Side-chain swaps in a minibinder against L-threonylcarbamoyladenylate synthase

A serine at the start of a helix, just after a loop bearing an aspartate and a proline, marks this site on L-threonylcarbamoyladenylate synthase from unclassified Acidobacteriota. The binder is a helical minibinder of 65 residues. All structures and binding changes described here are computed, and none is measured.

Target sequence: MGEDYLAEIIPVSSSKPEDEIISYAANVIRRGELIAFPTDTLYCIAADPFNLSAVGKVFEAKSRAWDRSLPLFVNSIDQVSQLAKDLPSRFYLLAHRYWPGPLAVIVEADSCVPLKVTGNTRRLAVRHPKAVLALRLLEKFGMPLIATSANVSGHPTGKDAHEVNEALGGHISLILDSPVGEQSIATTVDVTVPKWRLIREGAILEEELREFLGD

Starting binder: MTKEEREKEEEALARLMHRLFAKQKERNPKWTKERVKEEKRIIQEVFKDNPRASKAYKKFMKLLD

Predicted complex (target, then binder):
């Protein structure tokens, strides 16, 4: 068996991720390779959104249609302002109330975001995650990261590093082994349309959003 | 989190929003004077029943004029 059939699996502390391991993972991403890591909801694939080879690898790993956008993790509203063409006040209000946390917001992408990342839609889902491991990876990498569920499209996401390796190990160089959090999947809201639109209900219920936003 | 800490975080957000609105107003032709008014109205509506939070936002929203 060649190394192309297995990912390297490295245990990592979820509460105090070891800096050496985080630095190693960030360097794997900088090389244009994929990693998998657990979040507060599920395992995610991380990749460099500005490396087109890495982006291509994500679509191949997931057997994902190229017309589907890839979501990004960010670690600040300021990072979003550099990725987005237009940010309405509802974006800032949602981010202030729910970030870091289980909310993804779809915004109009700036031209600096590769079209392949947006699936040619010029729409981009962004989230400021709460999971410490995700935050440490973002900090060490120093830029937004692709962060999409670690599964082949239409299949469930593996519950641990072993299951992720079975499903995706031939596509992923490194899996960070730590427990997945117990949070419900992220809610996704689109603010690029008049007012706003719920795309997927998750941890934040539609009724809560209507009470907060007044619609 | 203490009341004082929460108030500092709200003020920091208001300053961030002011900076980012000013940036968009100058660089995005869709951010007309009418658009800025509408965006201010949306913010005020969300905070109409929270006078403590709205004080900081009102102060910084005036800076967009």
């Amino acid at each position: 068996m060649g190394e192309d059939y297995l990912a390297e699996i490295i245990p990592v502390s979820s509460s105090k991720p070891e800096d050496e391991i985080i630095s190693y993972a960030a360097n794997v991403i900088r090389r244009g390779e994929l990693i998998a890591f657990p979040t507060d909801t599920l395992y995610c694939i991380a990749a460099d959104p500005f490396n087109l080879s890495a982006v291509g690898k994500v679509f191949e790993a997931k057997s994902r249609a190229w017309d589907r956008s890839l979501p990004l993790f960010v670690n600040s509203i300021d990072q979003v302002s550099q990725l987005a063409k237009d940010l309405p006040s509802r974006f800032y209000l949602l981010a202030h109330r729910y970030w870091p946390g289980p909310l993804a917001v779809i915004v109009e992408a700036d031209s600096c975001v590769p079209l392949k990342v947006t699936g040619n839609t010029r729409r981009l889902a962004v989230r400021h995650p709460k999971a410490v491991l995700a935050l440490r990876l973002l900090e060490k990498f120093g830029m937004p990261l692709i962060a999409t569920s670690a599964n082949v499209s239409g299949h469930p996401t593996g519950k641990d590093a072993h299951e992720v390796n079975e499903a995706l190990g031939g596509h992923i160089s490194l899996i960070l082994d730590s427990p997945v959090g117990e949070q419900s999947i992220a809610t996704t809201v689109d603010v690029t349309v008049p007012k706003w639109r719920l795309i997927r209900e998750g941890a934040i219920l539609e009724e809560e959003l209507r009470e907060f936003l007044g619609d | 989190m203490t009341k004082e800490e929460r108030e500092k975080e709200e003020e920091a957000l208001a300053r961030l929003m002011h900076r980012l609105f000013a940036k968009q107003k100058e660089r995005n032709p869709k951010w007309t004077k009418e658009r800025v008014k509408e965006e201010k109205r949306i913010i005020q509506e969300v905070f109409k029943d929270n006078p403590r939070a709205s004080k900081a936002y009102k102060k910084f929203m005036k800076l967009l004029d």

Each step applies several swaps to the working design, the best binder so far. Swapped positions always belong to the binder.

In step 1, L to Y at position 16, F to M at 21, W to R at 31 and E to F at 39 are predicted to be strongly detrimental to binding. Beforehand, binder W31 hydrogen-bonds to target D86, and binder E39 to target S89, including its backbone. Phenylalanine cannot replace the glutamate's bonds, which may be one reason the variant has no reliable pose.

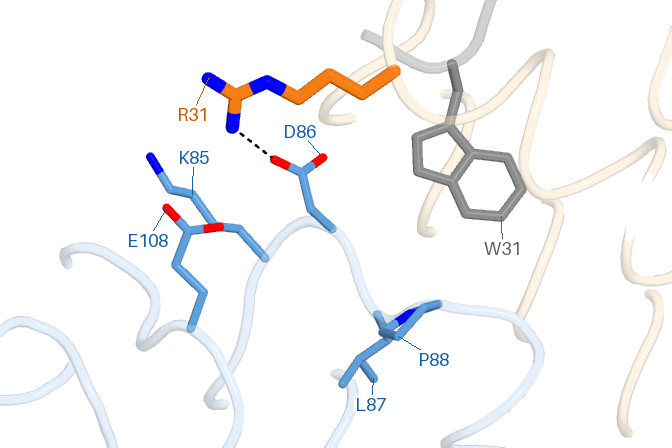
W to R at position 31 near target D86, L87 and P88, with the old side chain gray, the new one orange and target residues blue. In every panel, a dashed line is a polar contact in that particular model; a bond that most other predictions lack is treated as absent in the text.

Step 2 looks at L to I at position 16, E to Q at 39, I to R at 42 and F to Y at 47, and the predicted call is greatly reduced binding. Binder I42 originally rests against target R90, so an arginine there could bring like charges together. The variant cannot be placed with confidence, leaving this an inference.

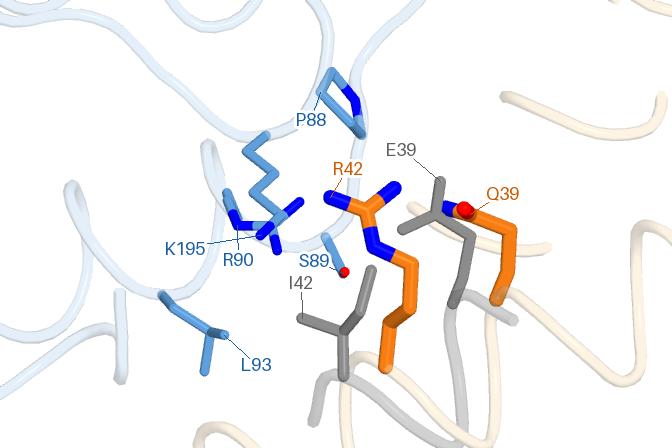
E to Q at position 39 and I to R at 42, overlaid on the earlier pose near target S89 and R90.

In step 3, the variant with Q to I at position 24 and R to K at 35 seems, as modelled, to bind far less strongly than the working design. Its placement is uncertain. Isoleucine cannot form the hydrogen bonds that binder Q24 makes to target Y92 and the L87 backbone, and lysine may not reproduce binder R35's salt bridge to target D86.

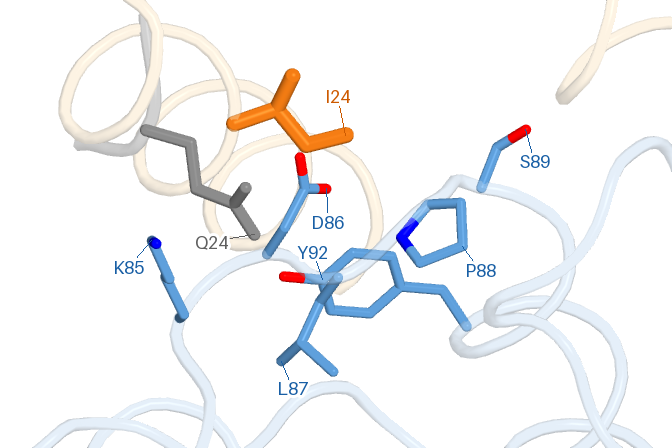
Q to I at position 24, overlaid on the earlier pose near target D86, L87 and Y92.

In step 4, R to L at position 35 with Y to W at 57 is a large predicted loss for binding. No dependable complex emerges. Leucine cannot keep the salt bridge to target D86, while binder Y57 only grazes target H96, although a larger ring there might disturb the binder's own packing.

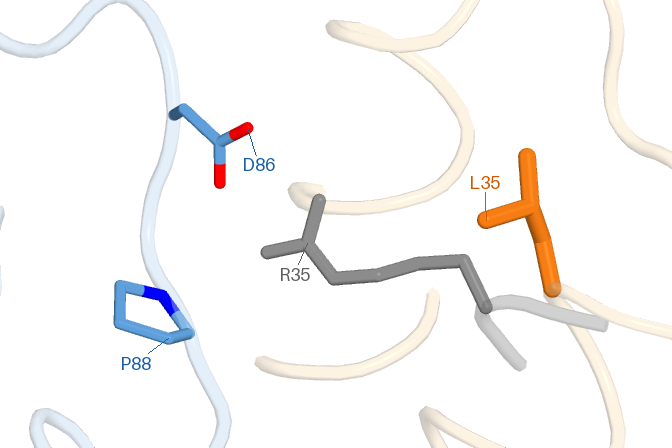
R to L at position 35, overlaid on the earlier pose near target D86 and P88.

Step 5 changes the binder by L to K at position 13 and E to D at 39, and what follows is severe predicted impairment. Lysine puts a charge where binder L13 lies against target H96. Aspartate keeps the charge of binder E39 but may be too short to reach target S89. The pose is too uncertain to check either idea.

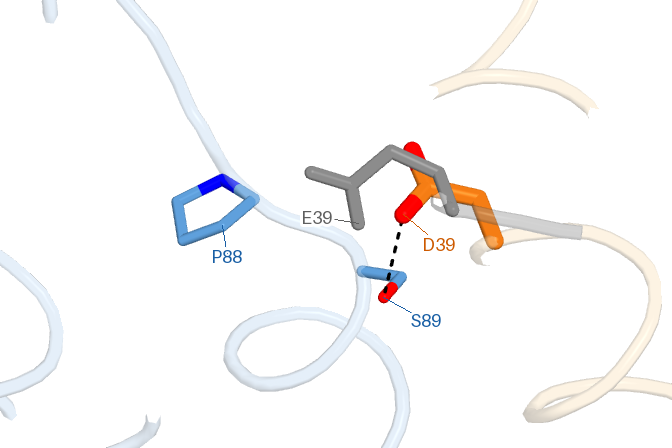
E to D at position 39, with target P88 and S89.

Carrying L to W at position 16, R to F at 35, E to H at 39 and I to S at 43, the step 6 binder is expected to be much weaker than the working design. Rings replace the charged side chains that engage target D86 and S89, a plausible reason that no convincing pose is found. The starting sequence remains the working design.

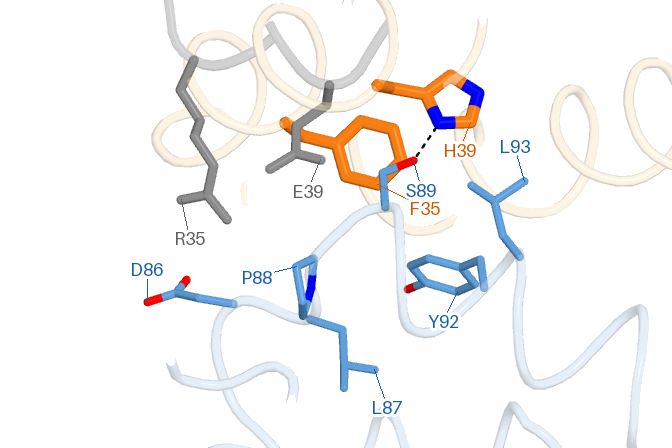
E to H at position 39 and R to F at 35, with target D86, P88 and S89.

In step 7, L to D at position 16 and F to L at 47 are predicted to be beneficial for binding. Binder L47 keeps the phenylalanine's contact with target L93, but binder D16 gives up target I77. Binder F21 also loses its packing against target S89 and Y92, as does binder Q24 against target L87. The contacts do not explain the gain. Both swaps are carried forward.

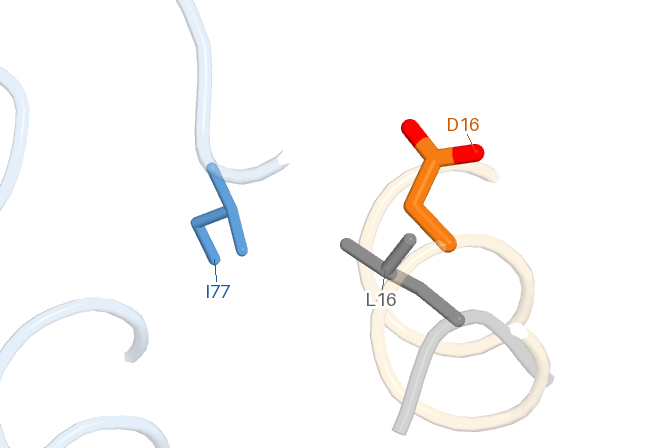
L to D at position 16, with target I77.

Step 8 looks at E to S at position 9, D to Y at 16, L to E at 20 and K to S at 25, and the predicted call is greatly enhanced binding. Previously unengaged positions join the interface, as binder S9 hydrogen-bonds to target H96 and binder Y16 lies against target Y92. Binder F21 regains its contacts, and binder M17 reaches target L93. These gains may outweigh the loss of position 20's packing against target I77, S81 and Y92, and of binder R19's salt bridge to target D78. Position 25 has no lasting contact before or after. All four swaps enter the working design.

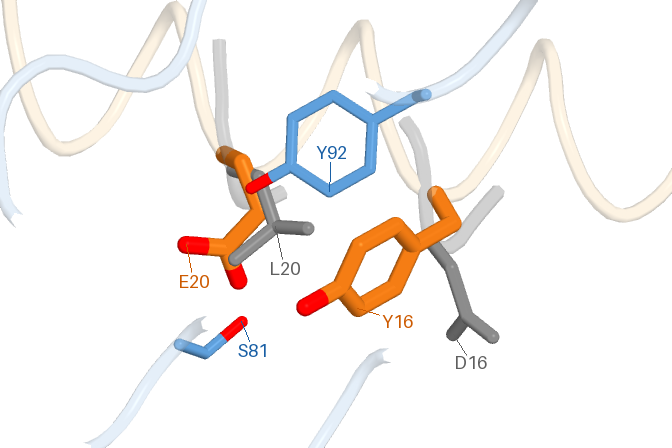
L to E at position 20 and D to Y at 16 near target S81 and Y92, with the old binder overlaid on the new pose.

In step 9, the variant with F to H at position 21, N to E at 28, E to G at 39 and I to M at 42 seems, as modelled, to bind far less strongly. Its pose is unresolved. Glycine removes the side chain that bonds to target S89, and glutamate may repel target D86, to which binder N28 hydrogen-bonds.

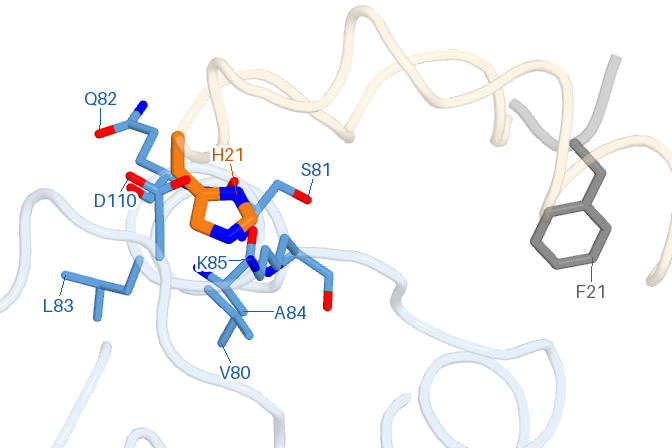
F to H at position 21, overlaid on the earlier pose near target V80 to K85 and D110.

In step 10, E to L at position 39 with I to D at 42 is a large predicted loss for binding. Aspartate could in principle pair with target R90, but no trustworthy pose supports this. It also offers less packing surface than isoleucine, and the leucine side chain cannot hydrogen-bond to target S89.

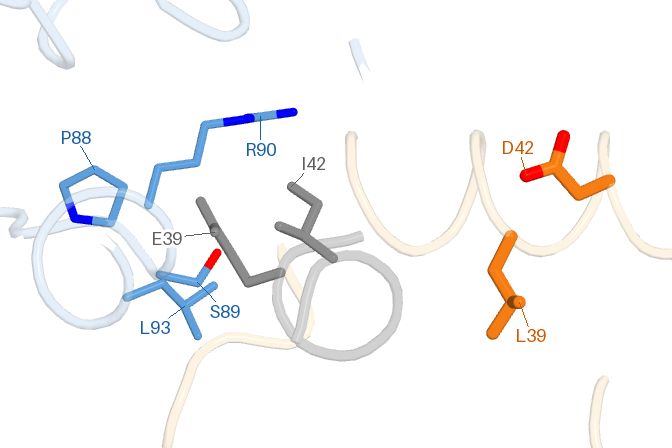
E to L at position 39 and I to D at 42, overlaid on the earlier pose near target S89 and R90.

Step 11 changes the binder by S to Q at position 9, L to M at 13, I to F at 42 and L to E at 47, and severe predicted impairment follows. Binder L13 and L47 both cover target L93 in the working design, so burying a glutamate there is probably costly. The variant's own contacts cannot be established.

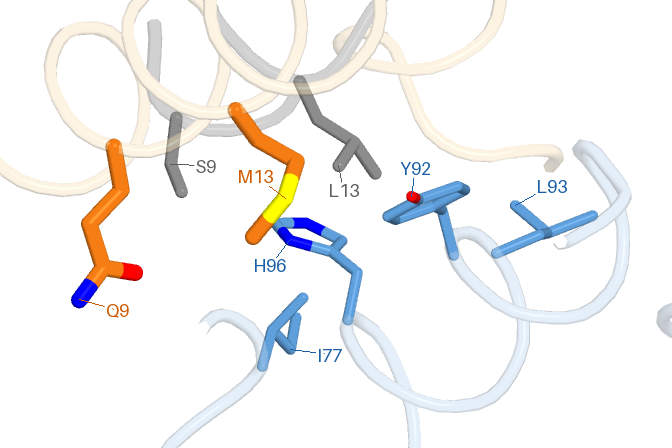
L to M at position 13 and S to Q at 9, with target Y92, L93 and H96.

Carrying R to K at position 35 and E to S at 39, the step 12 binder is expected to be much weaker than the working design. It has no well-defined pose. Binder R35 by now only brushes target D86 and P88, so the likelier cause is that serine lacks the glutamate's charge and reach toward target S89.

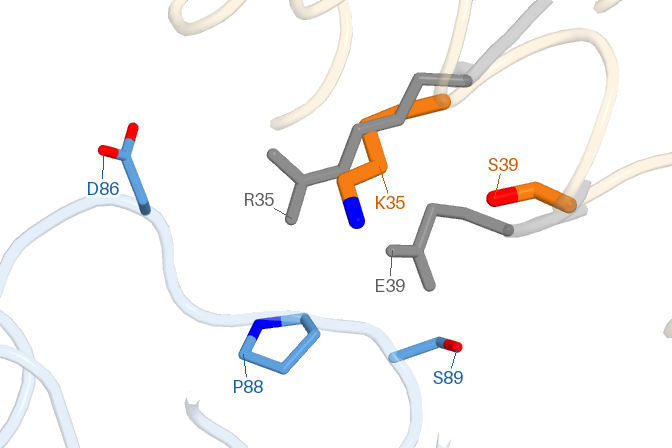
E to S at position 39 and R to K at 35, overlaid on the earlier pose near target D86, P88 and S89.

In step 13, L to M at position 13, N to Y at 28, I to L at 42 and L to Y at 47 are predicted to be detrimental to binding. Binder L42 touches more of the target, and salt bridges appear to target R90 and D110. However, position 13 loses target Y92 and L93, position 28 trades target D86 for K85 and D110, and binder W31 loses its packing against the target loop. Binder E20 also nears the like charge of target D78. The added contacts apparently do not repay these costs.

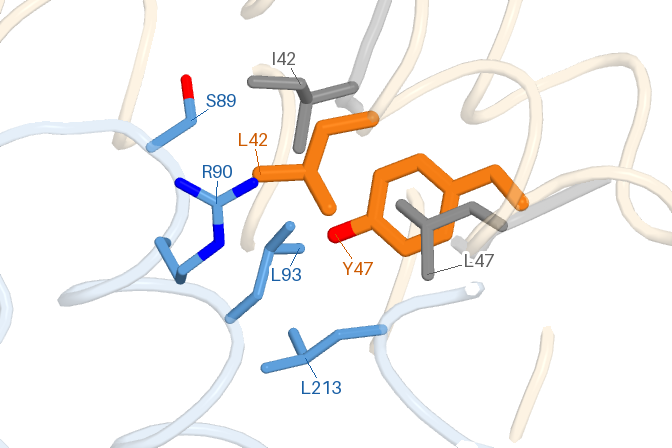
I to L at position 42 and L to Y at 47, with target S89, R90, L93 and L213.

Step 14 looks at K to R at position 30 and W to Y at 31, and the predicted call is greatly reduced binding. Binder R30 keeps the lysine's salt bridge to target D86 and adds another to target E108. Binder Y31, however, only skims target D86 and L87, whereas tryptophan packs against both and hydrogen-bonds to D86. Losing the indole is the likelier cause.

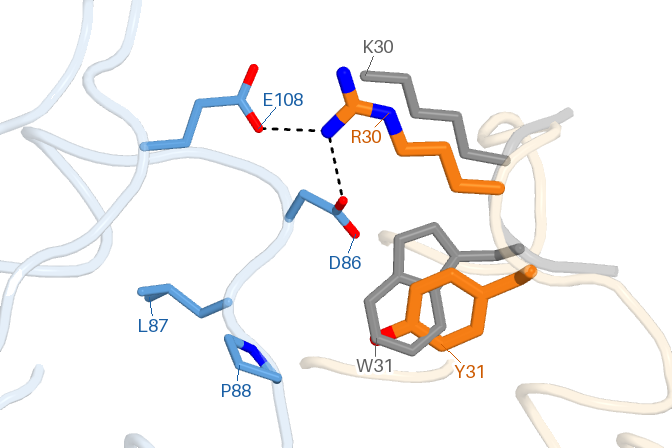
W to Y at position 31 and K to R at 30, with target D86, L87 and E108.

In step 15, the variant with K to L at position 40 and I to G at 43 seems, as modelled, to bind more strongly than the working design. Position 40 gains a faint contact with target S89, while position 43 goes from packing against that serine to grazing it and target L93. Binder I42 now packs against the serine, and binder E39 stops doing so but keeps its hydrogen bonds. Removing bulk may let the helix settle differently, though the contacts give no clear explanation. Both swaps are kept.

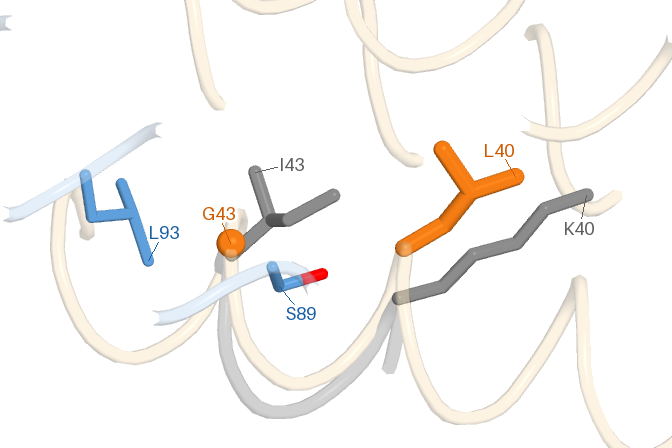
I to G at position 43 and K to L at 40, with target S89 and L93.

The best design combines steps 7, 8 and 15, has a confidently modelled interface and is predicted to bind far better than the start: MTKEEREKSEEALARYMHREFAKQSERNPKWTKERVKEELRIGQEVLKDNPRASKAYKKFMKLLD

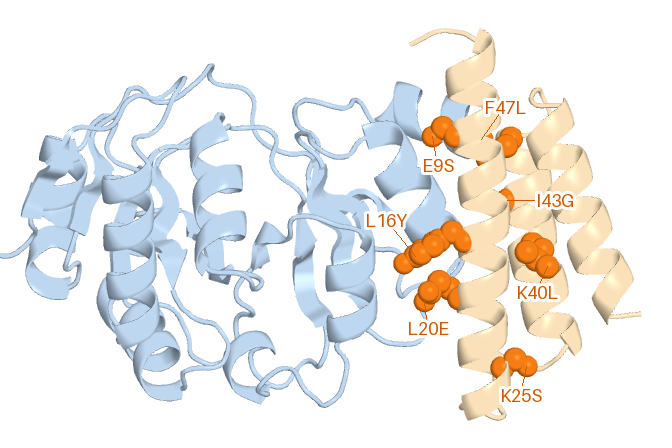
The final complex, with the target pale blue, the binder pale orange and side chains that differ from the start as orange spheres.

The predictions favor a glutamate at binder position 39, hydrogen-bonded to target S89, where the start of a helix suits a negative charge. Every variant replacing it fares far worse, even with aspartate or glutamine, although each carries other swaps too. Around target D86 they favor hydrogen-bond donors and positive charge, supplied by binder N28, K30 and W31, with the tryptophan also covering target L87.

Along target Y92, L93 and H96, the favored binder offers nonpolar and aromatic side chains (L13, Y16, M17, F21 and L47), edged by the small polar S9. Binder Y16 also reaches target I77 and D78 in the final complex, though step 1 shows that it does not guarantee a gain. Binder I42 rests on target S89 and R90, and binder V46 on target L93, F212 and L213, while position 43 tolerates glycine alongside L40. The predictions argue against charges at binder positions 13, 42 and 47, and against trading the packing of binder W31 for extra salt bridges.